# Designing a minibinder for a bacterial SnoaL-like domain

The target is a bacterial SnoaL-like domain protein, possibly one domain of a longer chain. Its binding site consists mostly of loops, with small contributions from helix and strand, and mixes hydrophobic, polar and charged side chains.

Target sequence: MVSNKVQRFLNSWKEGVIAIGKVYVNGGDYKKYAQEFISSHYAFSTEKVLFKPTFTKTKIFRNAQDEALSYFVKGDCEEDHGFALKPWEAITLKELNTIEENELIVAMGTLSFKPINLDQTTLVAFTFLLIDIDNALKIKVHHSSPVL

The binder is a helical miniprotein of 92 residues.

Starting sequence: GLKEFVKKVIDEFEKKMSKKQFKYFLSYYYYLLDLEPDFDDKSPEEKLKIIEEIMKKALEYVFKEAGNNDPELEKELLKILEKLVKEYRKSQ

A model of the two together, with the target as the first chain:
Amino acid sequence: MVSNKVQRFLNSWKEGVIAIGKVYVNGGDYKKYAQEFISSHYAFSTEKVLFKPTFTKTKIFRNAQDEALSYFVKGDCEEDHGFALKPWEAITLKELNTIEENELIVAMGTLSFKPINLDQTTLVAFTFLLIDIDNALKIKVHHSSPVL
Amino acid sequence: GLKEFVKKVIDEFEKKMSKKQFKYFLSYYYYLLDLEPDFDDKSPEEKLKIIEEIMKKALEYVFKEAGNNDPELEKELLKILEKLVKEYRKSQ
Repeated sequence: MVSNKVQRFLNSWKEGVIAIGKVYVNGGDYKKYAQEFISSHYAFSTEKVLFKPTFTKTKIFRNAQDEALSYFVKGDCEEDHGFALKPWEAITLKELNTIEENELIVAMGTLSFKPINLDQTTLVAFTFLLIDIDNALKIKVHHSSPVL
Repeated sequence: GLKEFVKKVIDEFEKKMSKKQFKYFLSYYYYLLDLEPDFDDKSPEEKLKIIEEIMKKALEYVFKEAGNNDPELEKELLKILEKLVKEYRKSQ
């Protein structure tokens, strides 16, 4: 069932984002973790990737690997503060819908992001276009927006 | 400008707070700032009011945590924020 493969991908993605933030708070090499997270989950090395992260306002699209890295861990883009450096305590899948067309999988749903030590969450709607590269799903298109 | 004001506040807080307190302060500050609708379109005075309010709330969250309760430090940081806001307004 395609949803099992997609759910394994989503669990890996969620765990990766949380791990970057934990490494950051603990004083570890969070930028290296983020580089590996992006390489593992986004198809930048072999494919054109289109990425609109949730909170970008000025450099809206992050279609290069270093631009995506900057969003997650604060690099050269001035507006960035490190989405992964909140850090997040939990990321919960609330809804998942999938379409499989030929070799492409579209996953569209919602993720609830809980910051550490707060009794509130942020709901984000996402779309992933996923492709299989060497028996691993990777993101070719990622668009997300806040729900409100 | 306003970016320099924010950096000045953050630098003063870093001097006074523990490393753990400071990282959580930054986390809460940027989390709340990300939720502000159309922040970049607001006037400089509206931005300043929002930033001050968010910083106060971020401090509240830091010091409400068990083991972080330090009302004297919280009061000191709020006074620093208030002072720097006044200085920024005078420099306009």

All structures and binding effects described here are computed estimates that only experiments could confirm. Each trial alters the best design so far and is compared with it.

## Along the binder's second helix

Trial 1 is K23->L + S27->E + F39->E. Binder K23 hydrogen-bonds to the backbone of target Y24, S27 rests against target K86 and bonds to its backbone, and F39 has no lasting target contact. Our model suggests that the combination severely hinders recognition of the target. No reliable complex emerges. Glutamate may be too bulky at position 27, though any of the substitutions could be responsible.

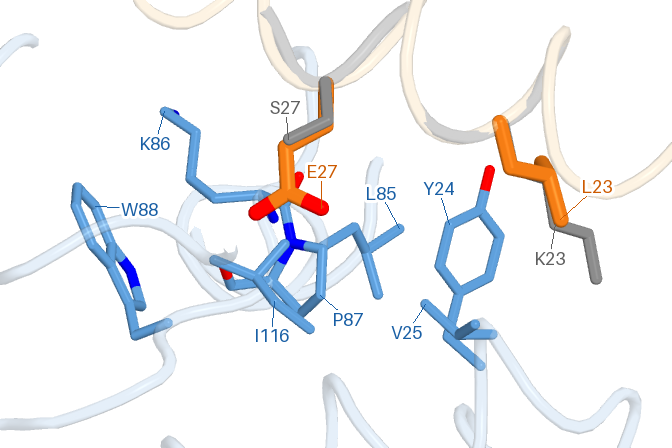
S27->E and K23->L, overlaid on the earlier pose near target Y24 and K86, with old side chains gray, new ones orange and target residues blue. In every panel, a dashed line is a polar contact in that particular model; a bond that most other predictions lack is treated as absent in the text.

Trial 2, L32->H, replaces a leucine that only grazes target Q120. With this substitution, the binder may well bind far less avidly, according to the prediction. It has no convincing placement, which so marginal a contact does not explain. A polar ring might disturb the binder's own packing.

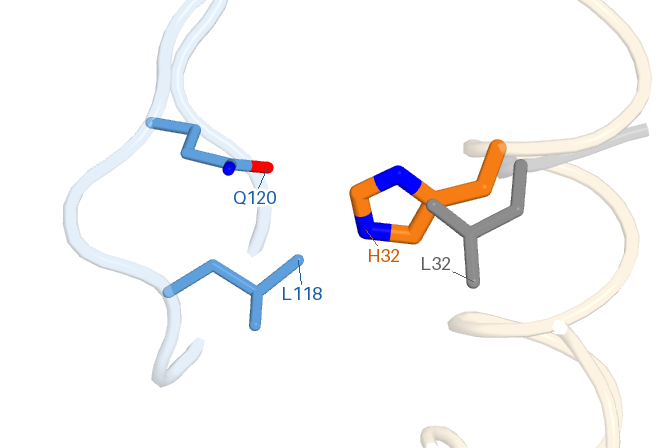
L32->H beside target L118 and Q120.

Trial 3, Y30->V, removes a ring that lies against target H81. The computed verdict is strongly affinity-reducing, and the binding geometry becomes uncertain. Lost ring packing may matter, or valine, which branches close to the backbone, may sit badly in this helix.

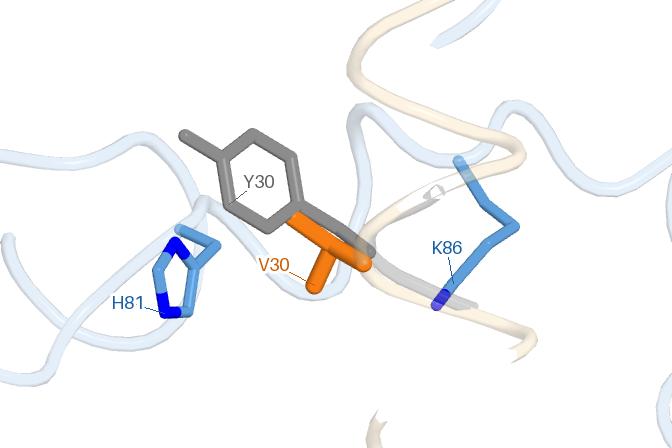
Y30->V beside target H81 and K86.

Trial 4, D34->N, changes an aspartate that touches target F55 and forms a salt bridge with target K86. In short, expect much worse binding. The model finds no dependable docking. Asparagine keeps roughly the same shape without the charge, so the salt bridge is probably the important loss.

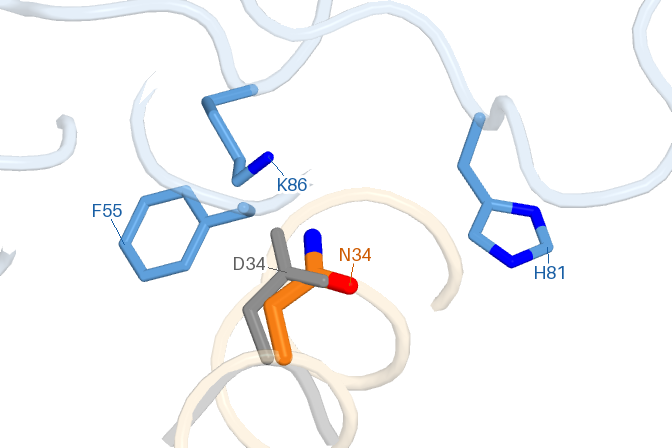
D34->N, overlaid on the earlier pose near target F55, H81 and K86.

## Around the target's L118 loop

Trial 5 is Y28->Q + D34->E + Y61->Q. Both tyrosines lean on target L118, Y28 also hydrogen-bonds to the backbone of target I116, and D34 pairs with target K86. Our model suggests that these substitutions greatly impair recognition. No clear bound arrangement remains. Removing the rings plausibly uncovers L118, while the longer glutamate could misplace the charge at 34.

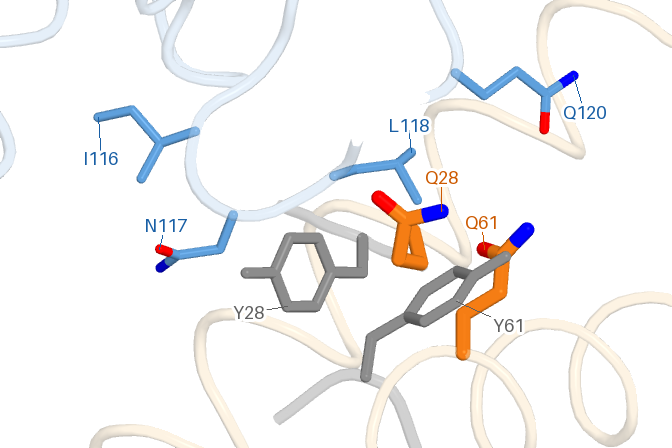
Y28->Q and Y61->Q near target I116, N117, L118 and Q120.

Trial 6 is S27->N + Y30->F + E65->W, at positions that contact target K86, H81 and N117, respectively. With these changes, the binder is expected to bind far less avidly. Its position is unresolved. Larger side chains at 27 or 65 may crowd the interface, but their effects cannot be separated from the lost hydroxyl at 30.

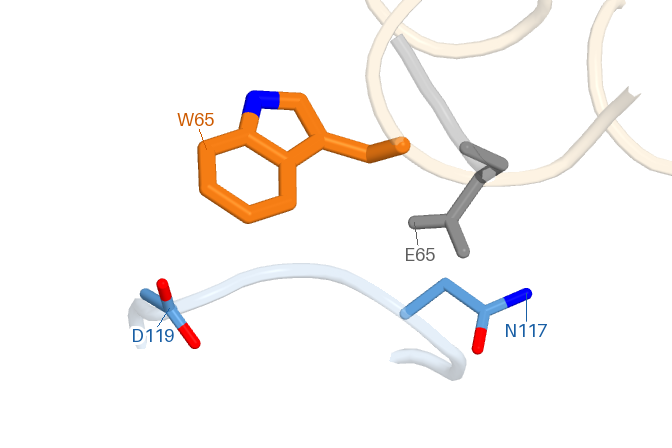
E65->W, overlaid on the earlier pose near target N117 and D119.

Trial 7, E65->K, reverses the charge of a third-helix residue resting on target N117. The prediction marks it as affinity-enhancing, and K65 joins the best design so far. The lysine lies against target L118. Its long hydrocarbon stem may help cover that leucine, and its positive charge may suit the nearby target D119.

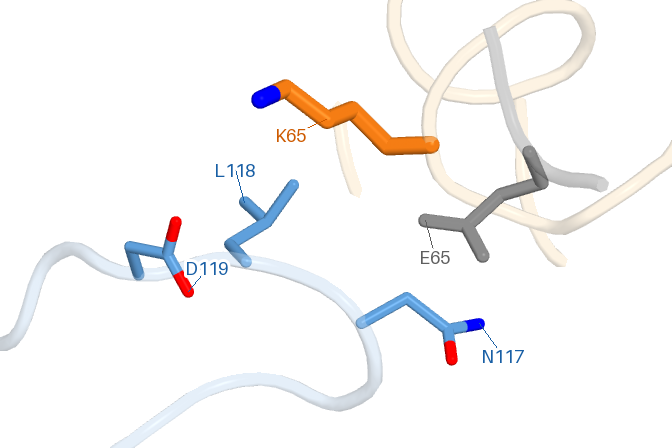
E65->K beside target N117, L118 and D119.

Trial 8 is K20->E + Y28->M + D34->Q. Binder K20 brushes target V25, Y28 engages target I116 and L118, and D34 meets target F55 and K86. The short version is much worse predicted binding, with no credible complex. A likely reason is that methionine cannot supply tyrosine's hydroxyl and glutamine cannot form a salt bridge.

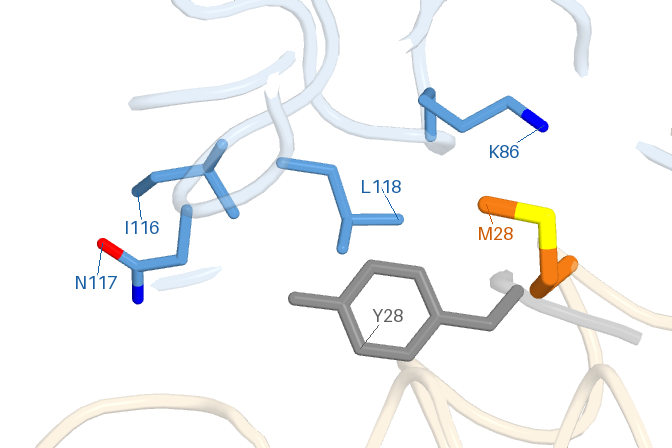
Y28->M among target K86, I116, N117 and L118.

Trial 9 is L26->Q + Y28->L + Y30->G + Y61->E. Binder L26 makes no consistent contact, Y28 meets target I116 and L118, and Y30 touches target H81. Binder Y61 rests on target L118 and now also hydrogen-bonds to target Q120. Our model suggests that recognition suffers badly. It cannot place the binder reliably, perhaps because so much aromatic surface disappears at once.

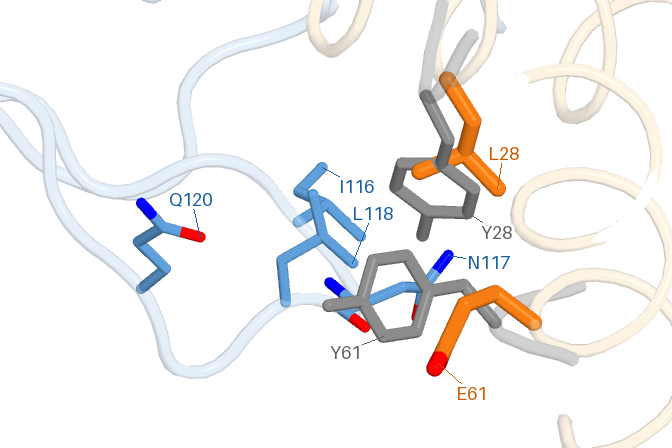
Y28->L and Y61->E near target I116, L118 and Q120.

## Facing target K86 and Y24

Trial 10 is S27->T + Y30->L + L32->I. In the best design so far, S27 bonds to the backbone of target L85 and K86, Y30 lies on target H81, and L32 skims target Q120. The modelled binder may well hold on far less avidly. No trustworthy pose appears. Threonine and isoleucine both branch near the backbone, which could strain the helix or obstruct its approach.

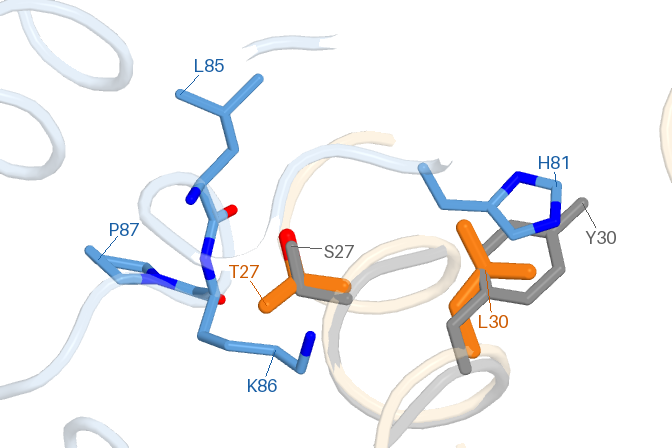
S27->T and Y30->L, overlaid on the earlier pose near target H81, L85 and K86.

Trial 11 is K23->R + Y28->R + D34->A + Y61->F. The original residues make polar contacts with target Y24, I116, K86 and Q120, respectively, and both tyrosines touch target L118. The computed annotation is sharply affinity-reducing, with the complex left undefined. Losing the charge at 34 might suffice, given trial 4, and arginine may be a poor partner for L118.

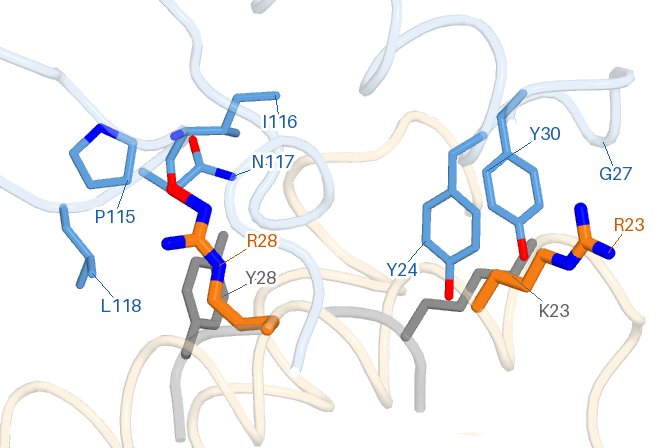
K23->R and Y28->R near target Y24, I116 and L118.

Trial 12 is K3->Y + Y24->W + D40->A + Y61->Q. Binder K3 and D40 form salt bridges with target E78 and K57, respectively. Binder Y24 nestles against target P87 and I116, while Y61 meets target L118 and Q120. In brief, binding is predicted to be much worse. The docking is uncertain, and lost charge pairs or an oversized tryptophan could each contribute.

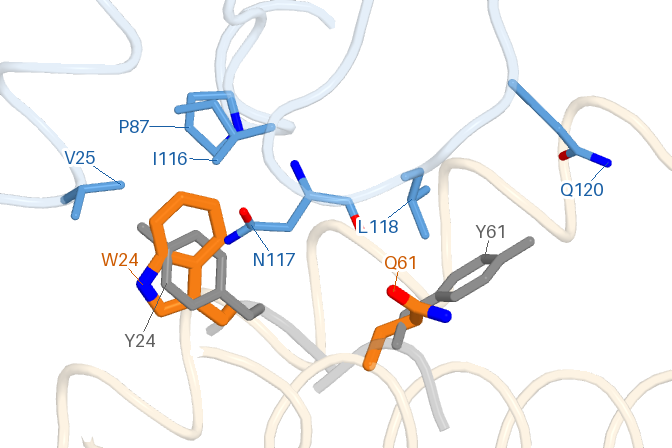
Binder Y24->W and Y61->Q near target P87, I116, L118 and Q120.

Trial 13 is K23->N + S27->G + Y30->G. Binder K23 touches target Y24 and bonds to its backbone, S27 bonds to the backbone of target L85 and K86, and Y30 covers target H81. Our model suggests that this set greatly enhances recognition, and all three substitutions are carried forward.

Binder N23 keeps the contacts with target Y24 and adds packing against target V25, while the glycines make only glancing contact. Elsewhere, binder K20 gains a hydrogen bond to target N26, binder Y24 reaches target V25, and binder Y28 bonds backbone to backbone with target K86. The salt bridge from D40 to target K57 is lost.

Smaller side chains may let the helix settle closer to the target. No single substitution can take the credit, and Y30->G also appeared in the unfavorable trial 9, so its value may depend on its neighbors.

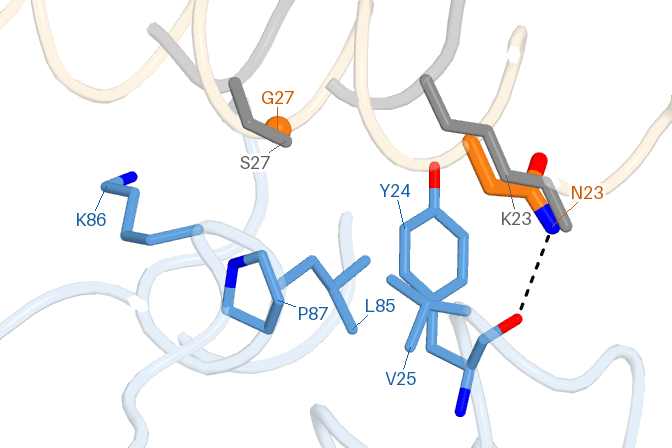
K23->N and S27->G near target Y24, V25, L85 and K86.

## The binder's loops and flanking positions

Trial 14, E36->V, alters a loop residue with no persistent target contact. With valine, the binder is expected to bind about as before, and the substitution is not kept. V36 merely brushes target K57, probably too lightly to matter.

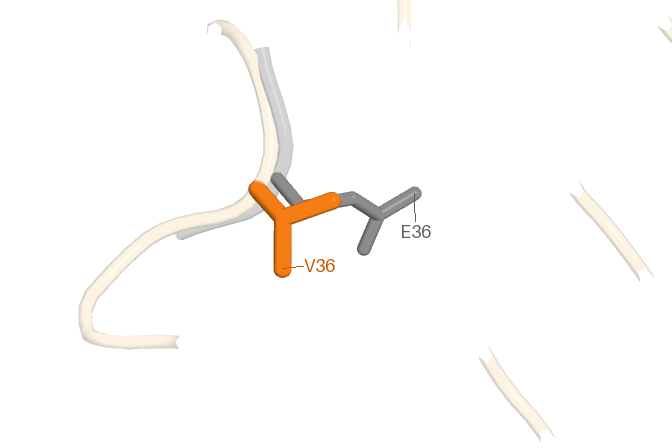
E36->V, with no target residue close enough to be drawn.

Trial 15 is Y29->F + L32->Y + L33->M + Y61->D. Binder Y29 has no regular partner on the target, L32 grazes target Q120, L33 lies against target H81, and Y61 against target L118. The prediction labels the set affinity-enhancing, and all four substitutions enter the best design so far.

M33 and D61 keep their predecessors' partners, F29 still lacks a lasting contact, and Y32 lightly touches target L118 and Q120. Binder L35 gains packing against target F55, while K65 loses a contact it had by then with target N117. A small shift in seating might explain the gain, but the contacts single out no cause. A ring at 61 is evidently dispensable in this setting.

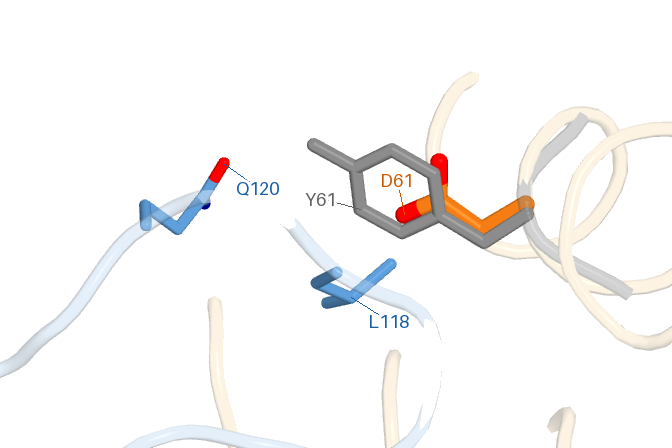
Y61->D beside target L118 and Q120.

Trial 16 is Y28->L + D40->Y + A66->L. Binder Y28 hydrogen-bonds to target N117 and the backbones of target K86 and I116, and rests on target L118. D40 and A66 only skim target K57 and N117, respectively. The short version is far worse predicted binding, so the set is dropped.

L28 still touches target L118, Y40 lies against target K57 and T58, and L66 against target I116 and N117. Binder Y31 and D34 even gain hydrogen bonds to target Q120 and K57, respectively. However, position 28 loses its hydrogen bonds, and K20 loses its bond to target N26. The added contacts apparently cannot replace that network.

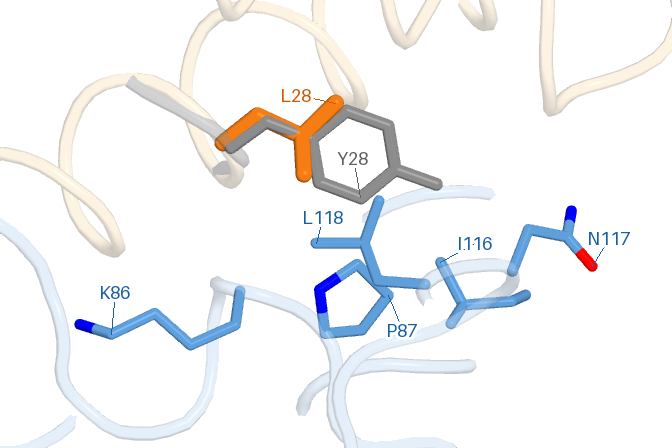
Y28->L among target K86, I116, N117 and L118.

## What this site wants from a binder

The best design overall comes from trial 15 and is predicted to bind far better than the start. It carries K23->N + S27->G + Y29->F + Y30->G + L32->Y + L33->M + Y61->D + E65->K.

Final sequence: GLKEFVKKVIDEFEKKMSKKQFNYFLGYFGYYMDLEPDFDDKSPEEKLKIIEEIMKKALEDVFKKAGNNDPELEKELLKILEKLVKEYRKSQ

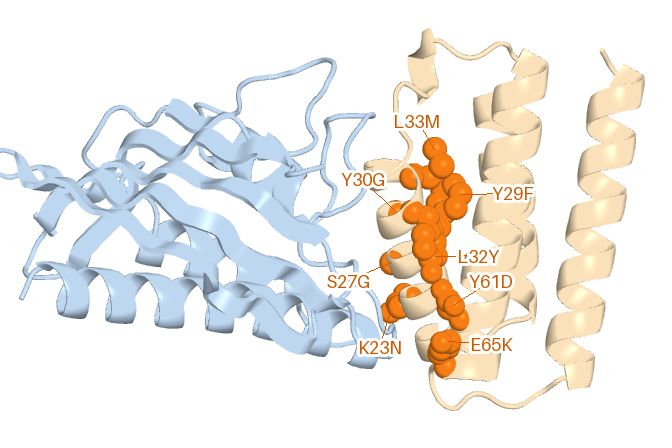
The final complex, with the target pale blue, the binder pale orange and side chains that differ from the start as orange spheres.

The predictions favor an interface carried by the binder's second helix. Aspartate at 34 pairs with target K86, and even its neutral counterpart fares poorly. Tyrosine at 28 combines packing on target L118 with hydrogen bonds to the same loop. Every variant replacing it does far worse, although none changes it alone. Binder Y31, never varied, spreads across target K86, W88, P115, L118 and Q120 and bonds to target T122.

Around this core, the predictions favor asparagine at 23 together with glycines at 27 and 30. Binder Y24, M33 and L35 supply hydrophobic packing, K3 and K20 reach target E78 and N26, and lysine is preferred to glutamate at 65.

They argue against neutralizing position 34, replacing the tyrosine at 28, or placing valine at 30 or histidine at 32. Side chains larger than serine at 27 also appear only in unfavorable combinations. Overall, the modelled site seems to reward a close-fitting helix with well-placed hydrogen bonds more than extra bulk at its edges.